Side-chain edits in a minibinder for a bacterial dehydratase

The target is a putative pterin-4-alpha-carbinolamine dehydratase from bacteria.

Target sequence: MADLLEEEEIEQRTDELGDWEREGNSAIQKVFEFEDFTAAIKFVNEVAKLADRYDHHPDIDIRWNRVKLVLSTHSEGGLTARDFDVAGEIEQSIQY

Starting binder: MTLEEQADELARRLGGAVRIERPPDGDYYDLYIPEGDGRPIVIRIGNPPDEPDRPFTDEEFEAIVDLLRARLEAARARRAQ

Predicted structure:
């Protein structure tokens, strides 16, 4: 049961992520940049596998070597803890 | 092969299972991967802003095919449960 987060929690969790940006209280997004298209596609594949495990998928915008991920809980019409959990998992997967 | 022809070939390679659209003013394609009766997974693919009409190389195109096939396989597996 994911409930919409209040603005203060959205702000705090976004700050804890560091590199993600808010779209108001509706979504969070981040642009990732890679060496080439192949690296970007590999990243997208890993994100998709992670999203499958959490049953929560970002919108994915691939512009050659740049990948923008947008997380939102569309069924709730805004941001929930699931959005931030997935964002955090994505960050851990690329952090070493 | 033009970028538009590549989009047509991509649709053919995937047997029409992935809906592919180019918005009228867009320099990208939206790829809708079915997710049962829920909201589809949306992947947008486009070139860099300064090369919007550049066709993908054969290697790049095959990487896109492989990505979408993997996503379709995963979606099918989730439906089977």
């Amino acid at each position: 049961m994911a409930d919409l987060l209040e603005e203060e929690e959205i702000e705090q969790r976004t700050d804890e992520l560091g590199d993600w940006e808010r779209e108001g209280n509706s979504a969070i997004q981040k642009v990732f940049e890679f060496e080439d298209f192949t690296a970007a596609i590999k990243f997208v594949n890993e994100v998709a596998k992670l999203a499958d495990r959490y049953d929560h998928h970002p919108d994915i915008d691939i512009r050659w070597n740049r990948v923008k991920l947008v997380l939102s809980t569309h069924s709730e019409g805004g941001l929930t803890a699931r959005d931030f959990d997935v964002a955090g998992e994505i960050e851990q997967s690329i952090q070493y | 092969m033009t970028l538009e022809e590549q989009a047509d070939e991509l649709a053919r390679r995937l047997g029409g299972a992935v809906r592919i659209e180019r918005p009228p003013d867009g320099d990208y394609y939206d790829l809708y991967i079915p997710e049962g009766d829920g909201r589809p997974i949306v992947i947008r693919i486009g070139n860099p802003p300064d090369e919007p009409d550049r066709p993908f190389t054969d290697e790049e195109f095959e990487a896109i095919v492989d990505l979408l096939r993997a996503r379709l396989e995963a979606a099918r597996a989730r439906r089977a449960q």

Every structure and binding outcome here is a computed estimate, and none has been measured.

1. What does I43L do in the binder's third strand? The candidate comes out behind the starting design in the prediction. Binder Ile43 only grazes target Ile60 and Ile62, while leucine rests against Ile60. That closer contact does not explain the setback, though isoleucine, branched at its beta carbon, may suit a strand better. The starting design remains the baseline.

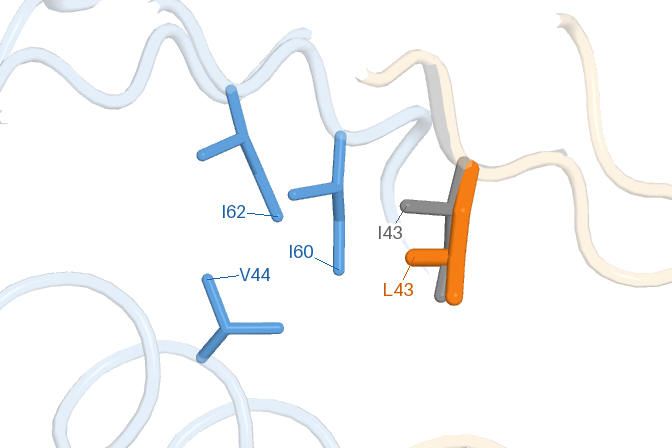
I43L beside target Val44, Ile60 and Ile62, with the old side chain gray, the new one orange and target residues blue. Here and below, any dashes link polar atoms that lie close in one sampled model; the description keeps to bonds found in a majority of the models.

2. How does E60I fare in the binder's second helix? By the model, it is less likely to bind. Isoleucine meets target Phe37 and Trp64, as glutamate does, but binder Gly46 loses its backbone hydrogen bond to Trp64. Binder Phe56 and Leu67 also part from target Phe37 and Asn45, respectively, suggesting that the edit disturbs the surrounding fit.

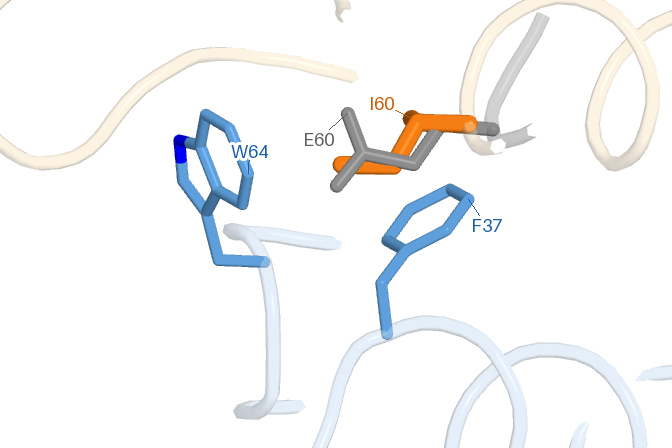
E60I with target Phe37 and Trp64.

3. What follows from N47Q, which lengthens a binder loop side chain by one carbon? This candidate comes out ahead in the prediction and becomes the baseline. Either amide only brushes target Arg63 and Trp64. Binder Glu60, however, gains a hydrogen bond to Trp64, so the benefit may be indirect.

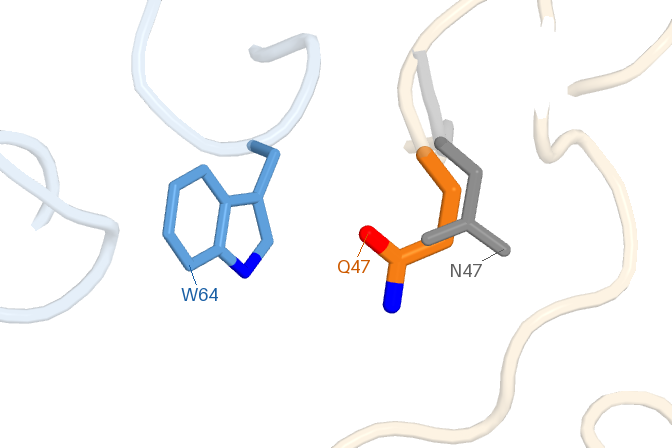
N47Q near target Trp64.

4. Does I45L, in the third strand, alter the outlook? The prediction is about level, and the edit is not kept. Both isomers lie against target Phe37 and Ile62, apparently serving this hydrophobic patch equally well. An added contact between binder Ile43 and target Ile62 brings no evident advantage.

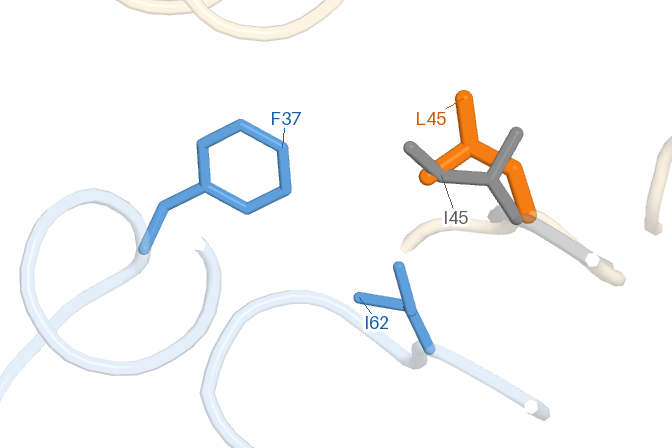
I45L with target Phe37 and Ile62.

5. What happens when L67Q puts an amide on the second helix? The candidate is far less likely to bind, by the model. Binder Leu67 sits against Val44 and Asn45 on a target helix. With glutamine, no reliable arrangement of the complex emerges, so its contacts cannot be described. A plausible cause is the cost of burying a polar group where a hydrocarbon fits.

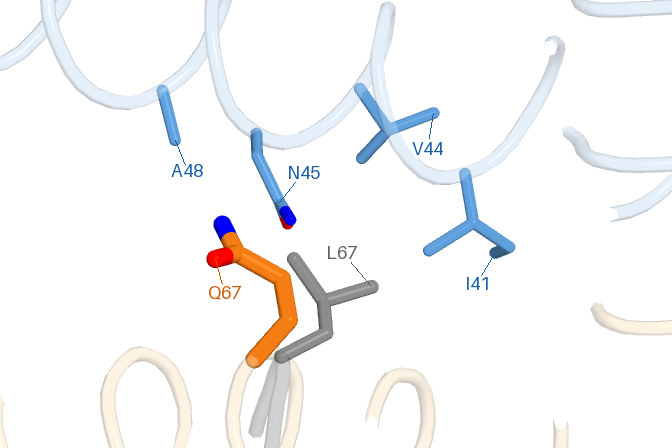
L67Q with target Ile41, Val44, Asn45 and Ala48.

6. How do the strand edits I41L and I45L combine with A70E in the second helix? Together they roughly tie with the baseline in the prediction, and none is adopted. The leucines preserve the old contacts, binder Leu41 with target His57 and binder Leu45 with target Phe37 and Ile62. Unlike alanine, binder Glu70 hydrogen bonds to target Asn45 and forms a salt bridge with Lys49. Binder Ile43 also gains contacts, but binder Glu35 approaches the like-charged target Asp52, so gains and costs may cancel.

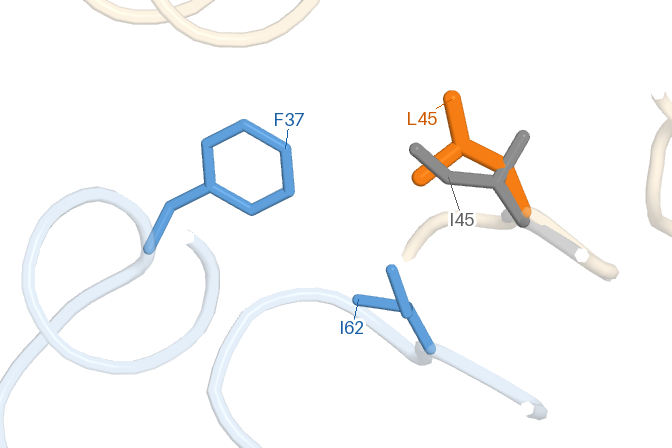
I45L alongside target Phe37 and Ile62.

7. What about I41L and V42I in the third strand, with R79A late in the second helix? The prediction puts this candidate ahead, and all three edits enter the baseline. Binder Leu41 still meets target His57, and binder Ile42 retains the backbone hydrogen bond to target Ile60. Position 79 has no lasting target contact in either form. Binder Ile43 now settles against Ile60, perhaps reflecting a better seated strand, but no single edit can take the credit.

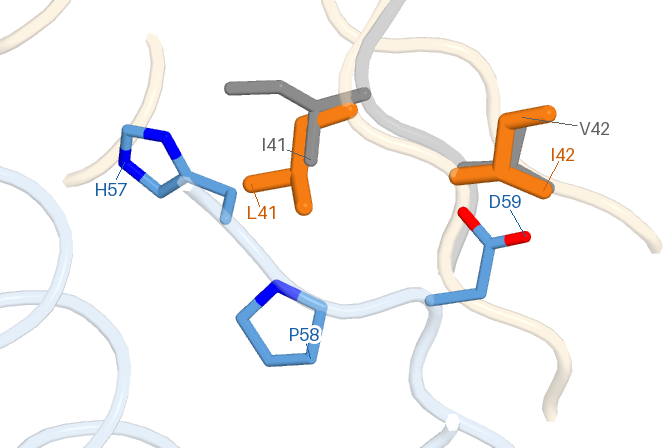
V42I and I41L with target His57, Pro58 and Asp59.

8. What does A70E do by itself? It falls behind in the prediction. Where alanine has no steady partner, glutamate again bonds to target Asn45 and pairs with Lys49, and binder Leu67 and Arg71 add contacts along that target helix. Binder Glu35 again nears target Asp52. Repulsion there may contribute, and the new salt bridge may not repay the cost of stripping water from its charges.

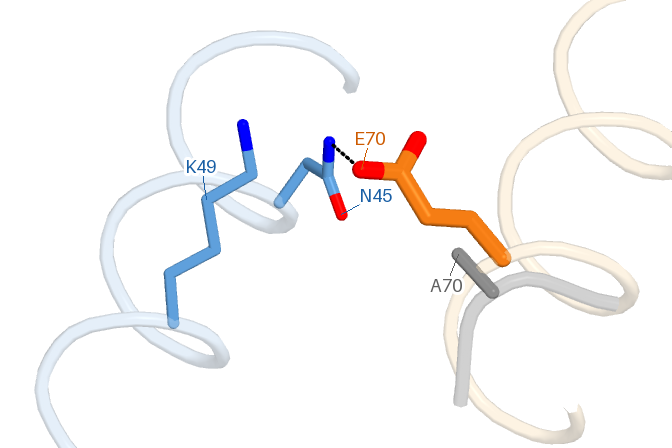
A70E with target Asn45 and Lys49.

9. How does the third strand respond to the aromatic ring of I42F? Binding becomes less likely, by the model. The backbone hydrogen bond to target Ile60 survives, and the ring adds contact with target Asp59. A charged carboxylate is a poor partner for a bulky nonpolar group, which may be why this contact does not help.

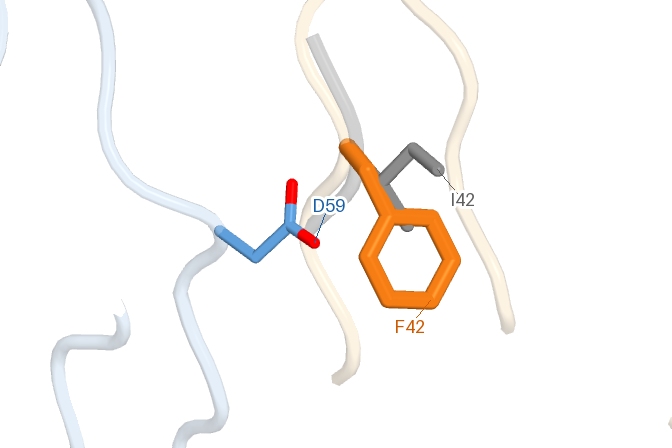
I42F beside target Asp59.

10. What comes of the loop edits Y28G and R39W together with the helix edit L67I? The candidate lands far behind in the prediction. Glycine gives up the contact of binder Tyr28 with target Arg63, and tryptophan forfeits both the salt bridge from binder Arg39 to target Asp59 and its contacts with His74. Binder Ile67 keeps target Val44 and Asn45 and adds target Ile41, yet binder residues 41 to 43 lose their hold on target His57 and Ile60. That end of the strand seems to loosen, though the responsible edit is not isolated.

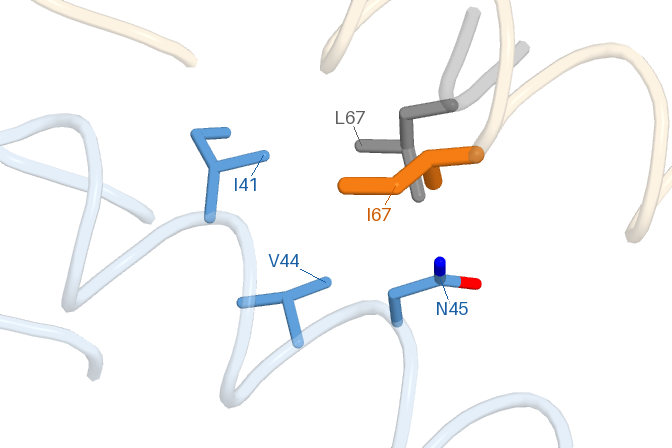
L67I with target Ile41, Val44 and Asn45.

11. What is the effect of R71K, which exchanges one positive residue for another on the second helix? By the model, binding is far less likely. Lysine keeps the contact with target Ala48 and the salt bridge to Asp52. It also hydrogen bonds to target His57, which loses touch with binder Leu41. These shifts hardly explain so large a drop, but evidently charge alone does not replace arginine's reach and broad guanidinium group.

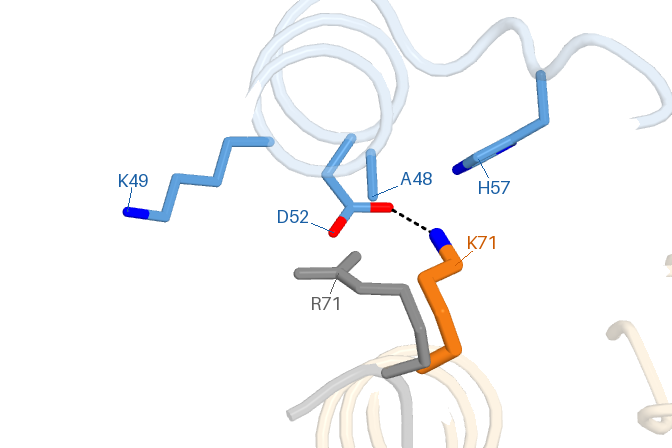
R71K among target Ala48, Lys49, Asp52 and His57.

12. Does R54L, in a binder loop, make a difference? The predicted chance of binding is about unchanged, and the baseline stands. Leucine leans on target Trp64 as arginine does, suggesting that this contact needs no charge. Among other shifts, target Arg63 trades contact with binder Tyr28 for a salt bridge with binder Asp27, and binder Gly46 loses its backbone bond to Trp64.

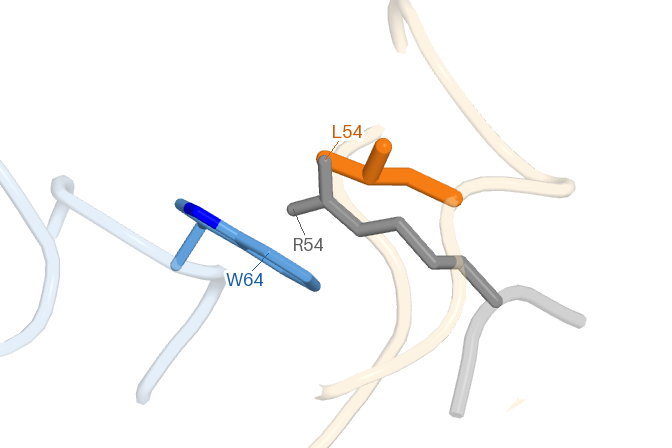
R54L next to target Trp64.

13. How do the loop edits E35I, R39K and F56V fare together? They come out behind in the prediction. Binder Ile35 meets target His57 more fully than glutamate does. Binder Lys39 keeps target His74 but lacks arginine's salt bridge to Asp59, while binder Val56 touches target Trp64 instead of Phe37. Binder Ile45 also leaves Phe37, and Gly46 loses its backbone bond to Trp64. These losses probably outweigh new contacts along the second helix, but blame cannot be divided among the edits.

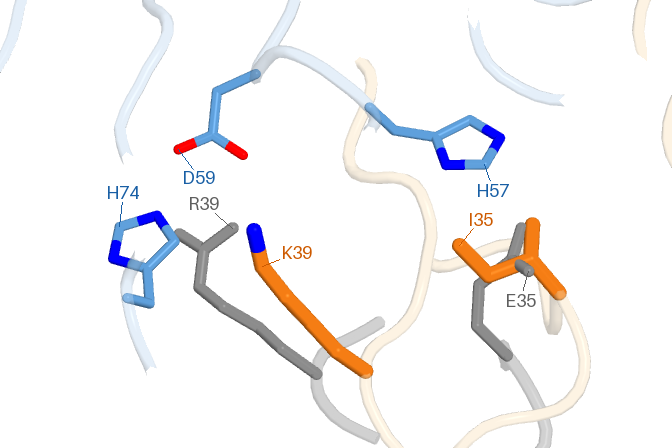
R39K and E35I with target His57, Asp59 and His74.

14. What does I45L do now that the binder carries Leu41, Ile42 and Ala79? The candidate is more likely to bind, by the model, and becomes the baseline. In this setting binder Ile45 reaches only target Phe37, whereas leucine reaches Ile62 as well. In candidates 4 and 6 the isoleucine being replaced already touches both, which may explain why the edit helps only here.

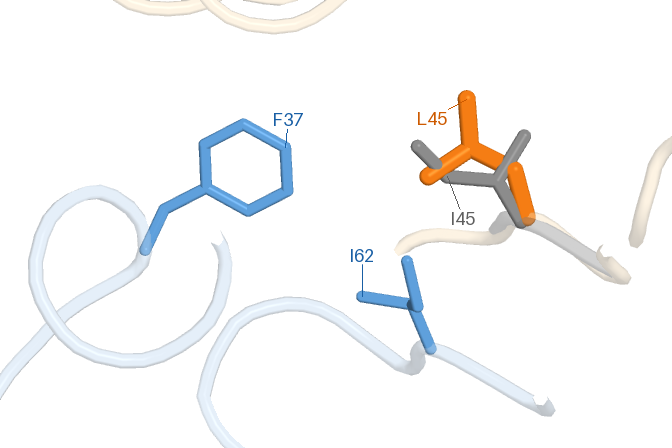
I45L shown with target Phe37 and Ile62.

15. What results from R19S in the first strand, D30Y in the second and the reversion A79R? The prediction places this candidate behind. None of these binder positions holds a target contact before or after. Elsewhere, binder Asp27 and Tyr28 gain contacts with target Arg63 and Asp61, respectively, while binder Leu41 loses target His57. The effect appears indirect, and the contacts do not settle its cause.

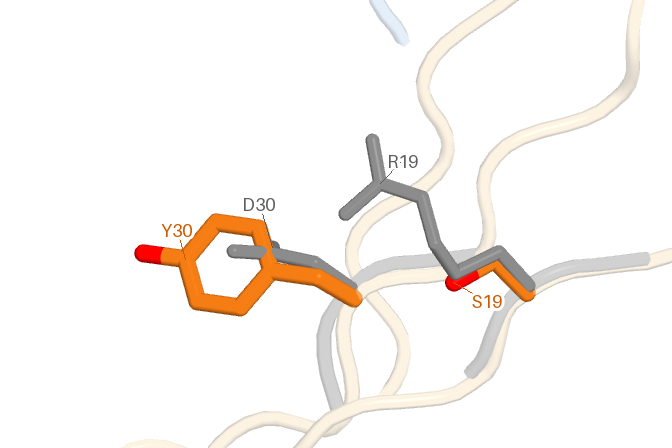
R19S and D30Y, with no target residue near enough to draw.

16. Does removing a loop charge through D37S matter? The candidate stays about even in the prediction and is not carried forward. Neither aspartate nor serine engages the target steadily, which fits a position with little role in the interface.

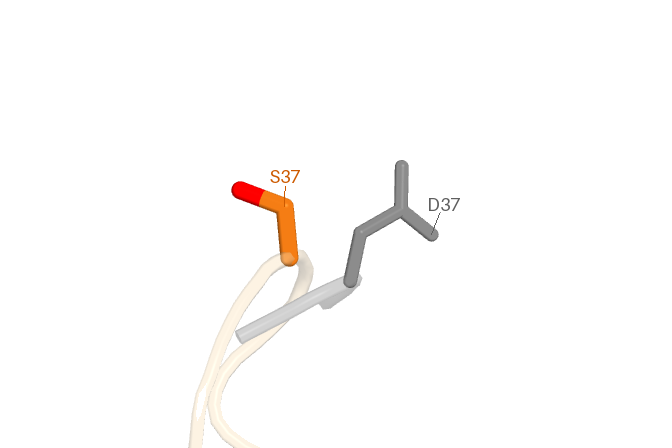
D37S, with no target residue within drawing range.

17. How do the strand edits I42V and L45F work with the helix edit R78V? This combination is much less likely to bind, by the model. Binder Val42 keeps the backbone bond to target Ile60, and binder Phe45 adds target Ile41 to Phe37 and Ile62. However, binder Val78 cannot replace arginine's salt bridge to target Asp52, and binder Gly46 and Glu60 lose their hydrogen bonds to target Trp64. Crowding by the ring, the missing charge or both could be responsible.

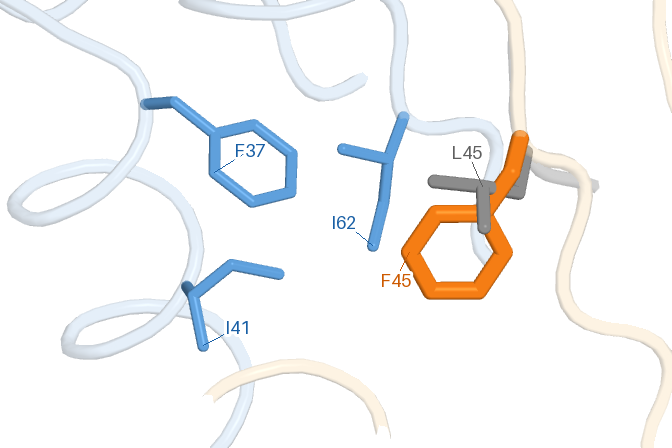
L45F with target Phe37, Ile41 and Ile62.

18. How does A70E fare with binder Leu45 in place? Once more it trails the baseline in the prediction. Glutamate makes the same links to target Asn45 and Lys49 that alanine lacks. This time binder Glu35 makes no new approach to target Asp52, so that repulsion is unlikely to be the whole explanation. The cost of desolvating the glutamate remains a possibility.

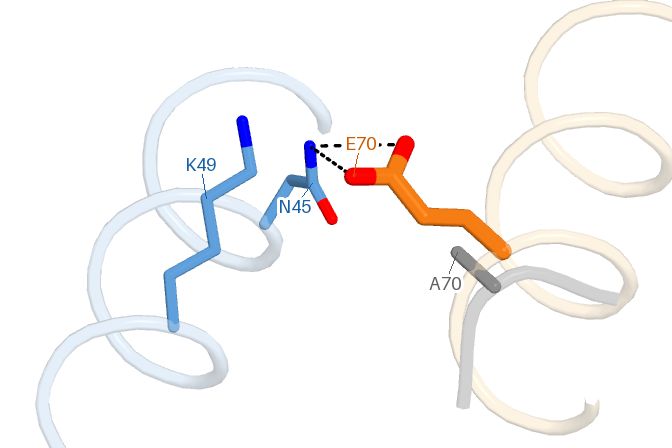
A70E beside target Asn45 and Lys49.

19. And what does E60I do on the present baseline? It comes out far behind in the prediction. Isoleucine touches target Phe37 and Trp64 but cannot make the hydrogen bond that binder Glu60 now forms with Trp64. The starting design lacks that bond, which may be why the edit costs more here than in candidate 2.

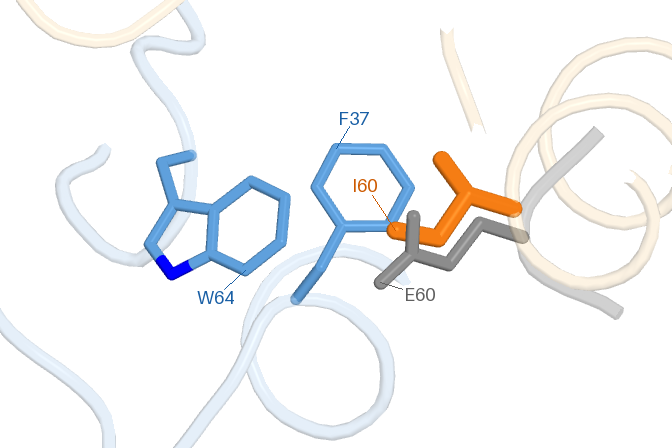
E60I alongside target Phe37 and Trp64.

The best design overall is candidate 14, carrying I41L, V42I, I45L, N47Q and R79A. It comes out far ahead of the start in the prediction, and its interface is modelled with confidence.

Final binder: MTLEEQADELARRLGGAVRIERPPDGDYYDLYIPEGDGRPLIIRLGQPPDEPDRPFTDEEFEAIVDLLRARLEAARARAAQ

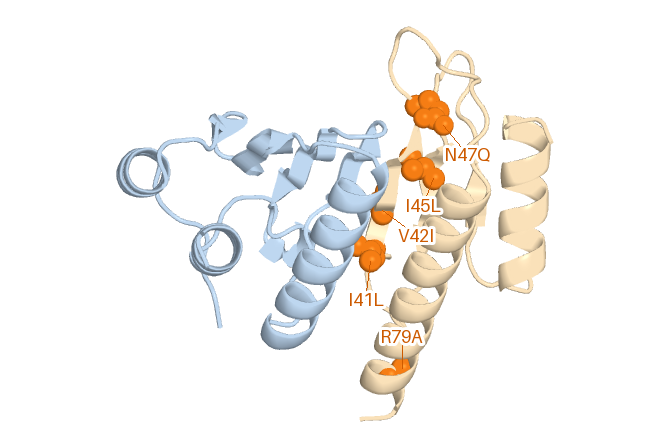
The whole final complex, with the target pale blue, the binder pale orange and side chains that differ from the start as orange spheres.

The predictions favor a binder whose third strand pairs with the target, using the backbone of binder residues 42, 44 and 46 to hydrogen bond to target Ile60, Ile62 and Trp64. Medium-sized aliphatic side chains suit this strand: Leu41 against target His57, Ile42 beside it, Ile43 against target Ile60 and Ile62, and Leu45 spanning target Phe37 and Ile62. Binder Phe56 and Ile64 also cover Phe37, while binder Leu67 offers a nonpolar surface to target Val44 and Asn45.

Around that core, the favored polar residues are specific. Binder Glu60 hydrogen bonds to target Trp64, a link that appears with glutamine at binder position 47. Binder Arg39 engages target Asp59 and His74, and binder Arg71 and Arg78 both pair with target Asp52, although the support for Arg39, Phe56 and Arg78 comes only from combined edits.

The predictions argue most strongly against glutamine at binder position 67, lysine at 71 and isoleucine at 60, and also against leucine at 43, phenylalanine at 42 and glutamate at 70. Several of those edits add a contact and still fall behind, so the model appears to favor preserving the strand pairing and its supporting side chains over reaching for extra partners.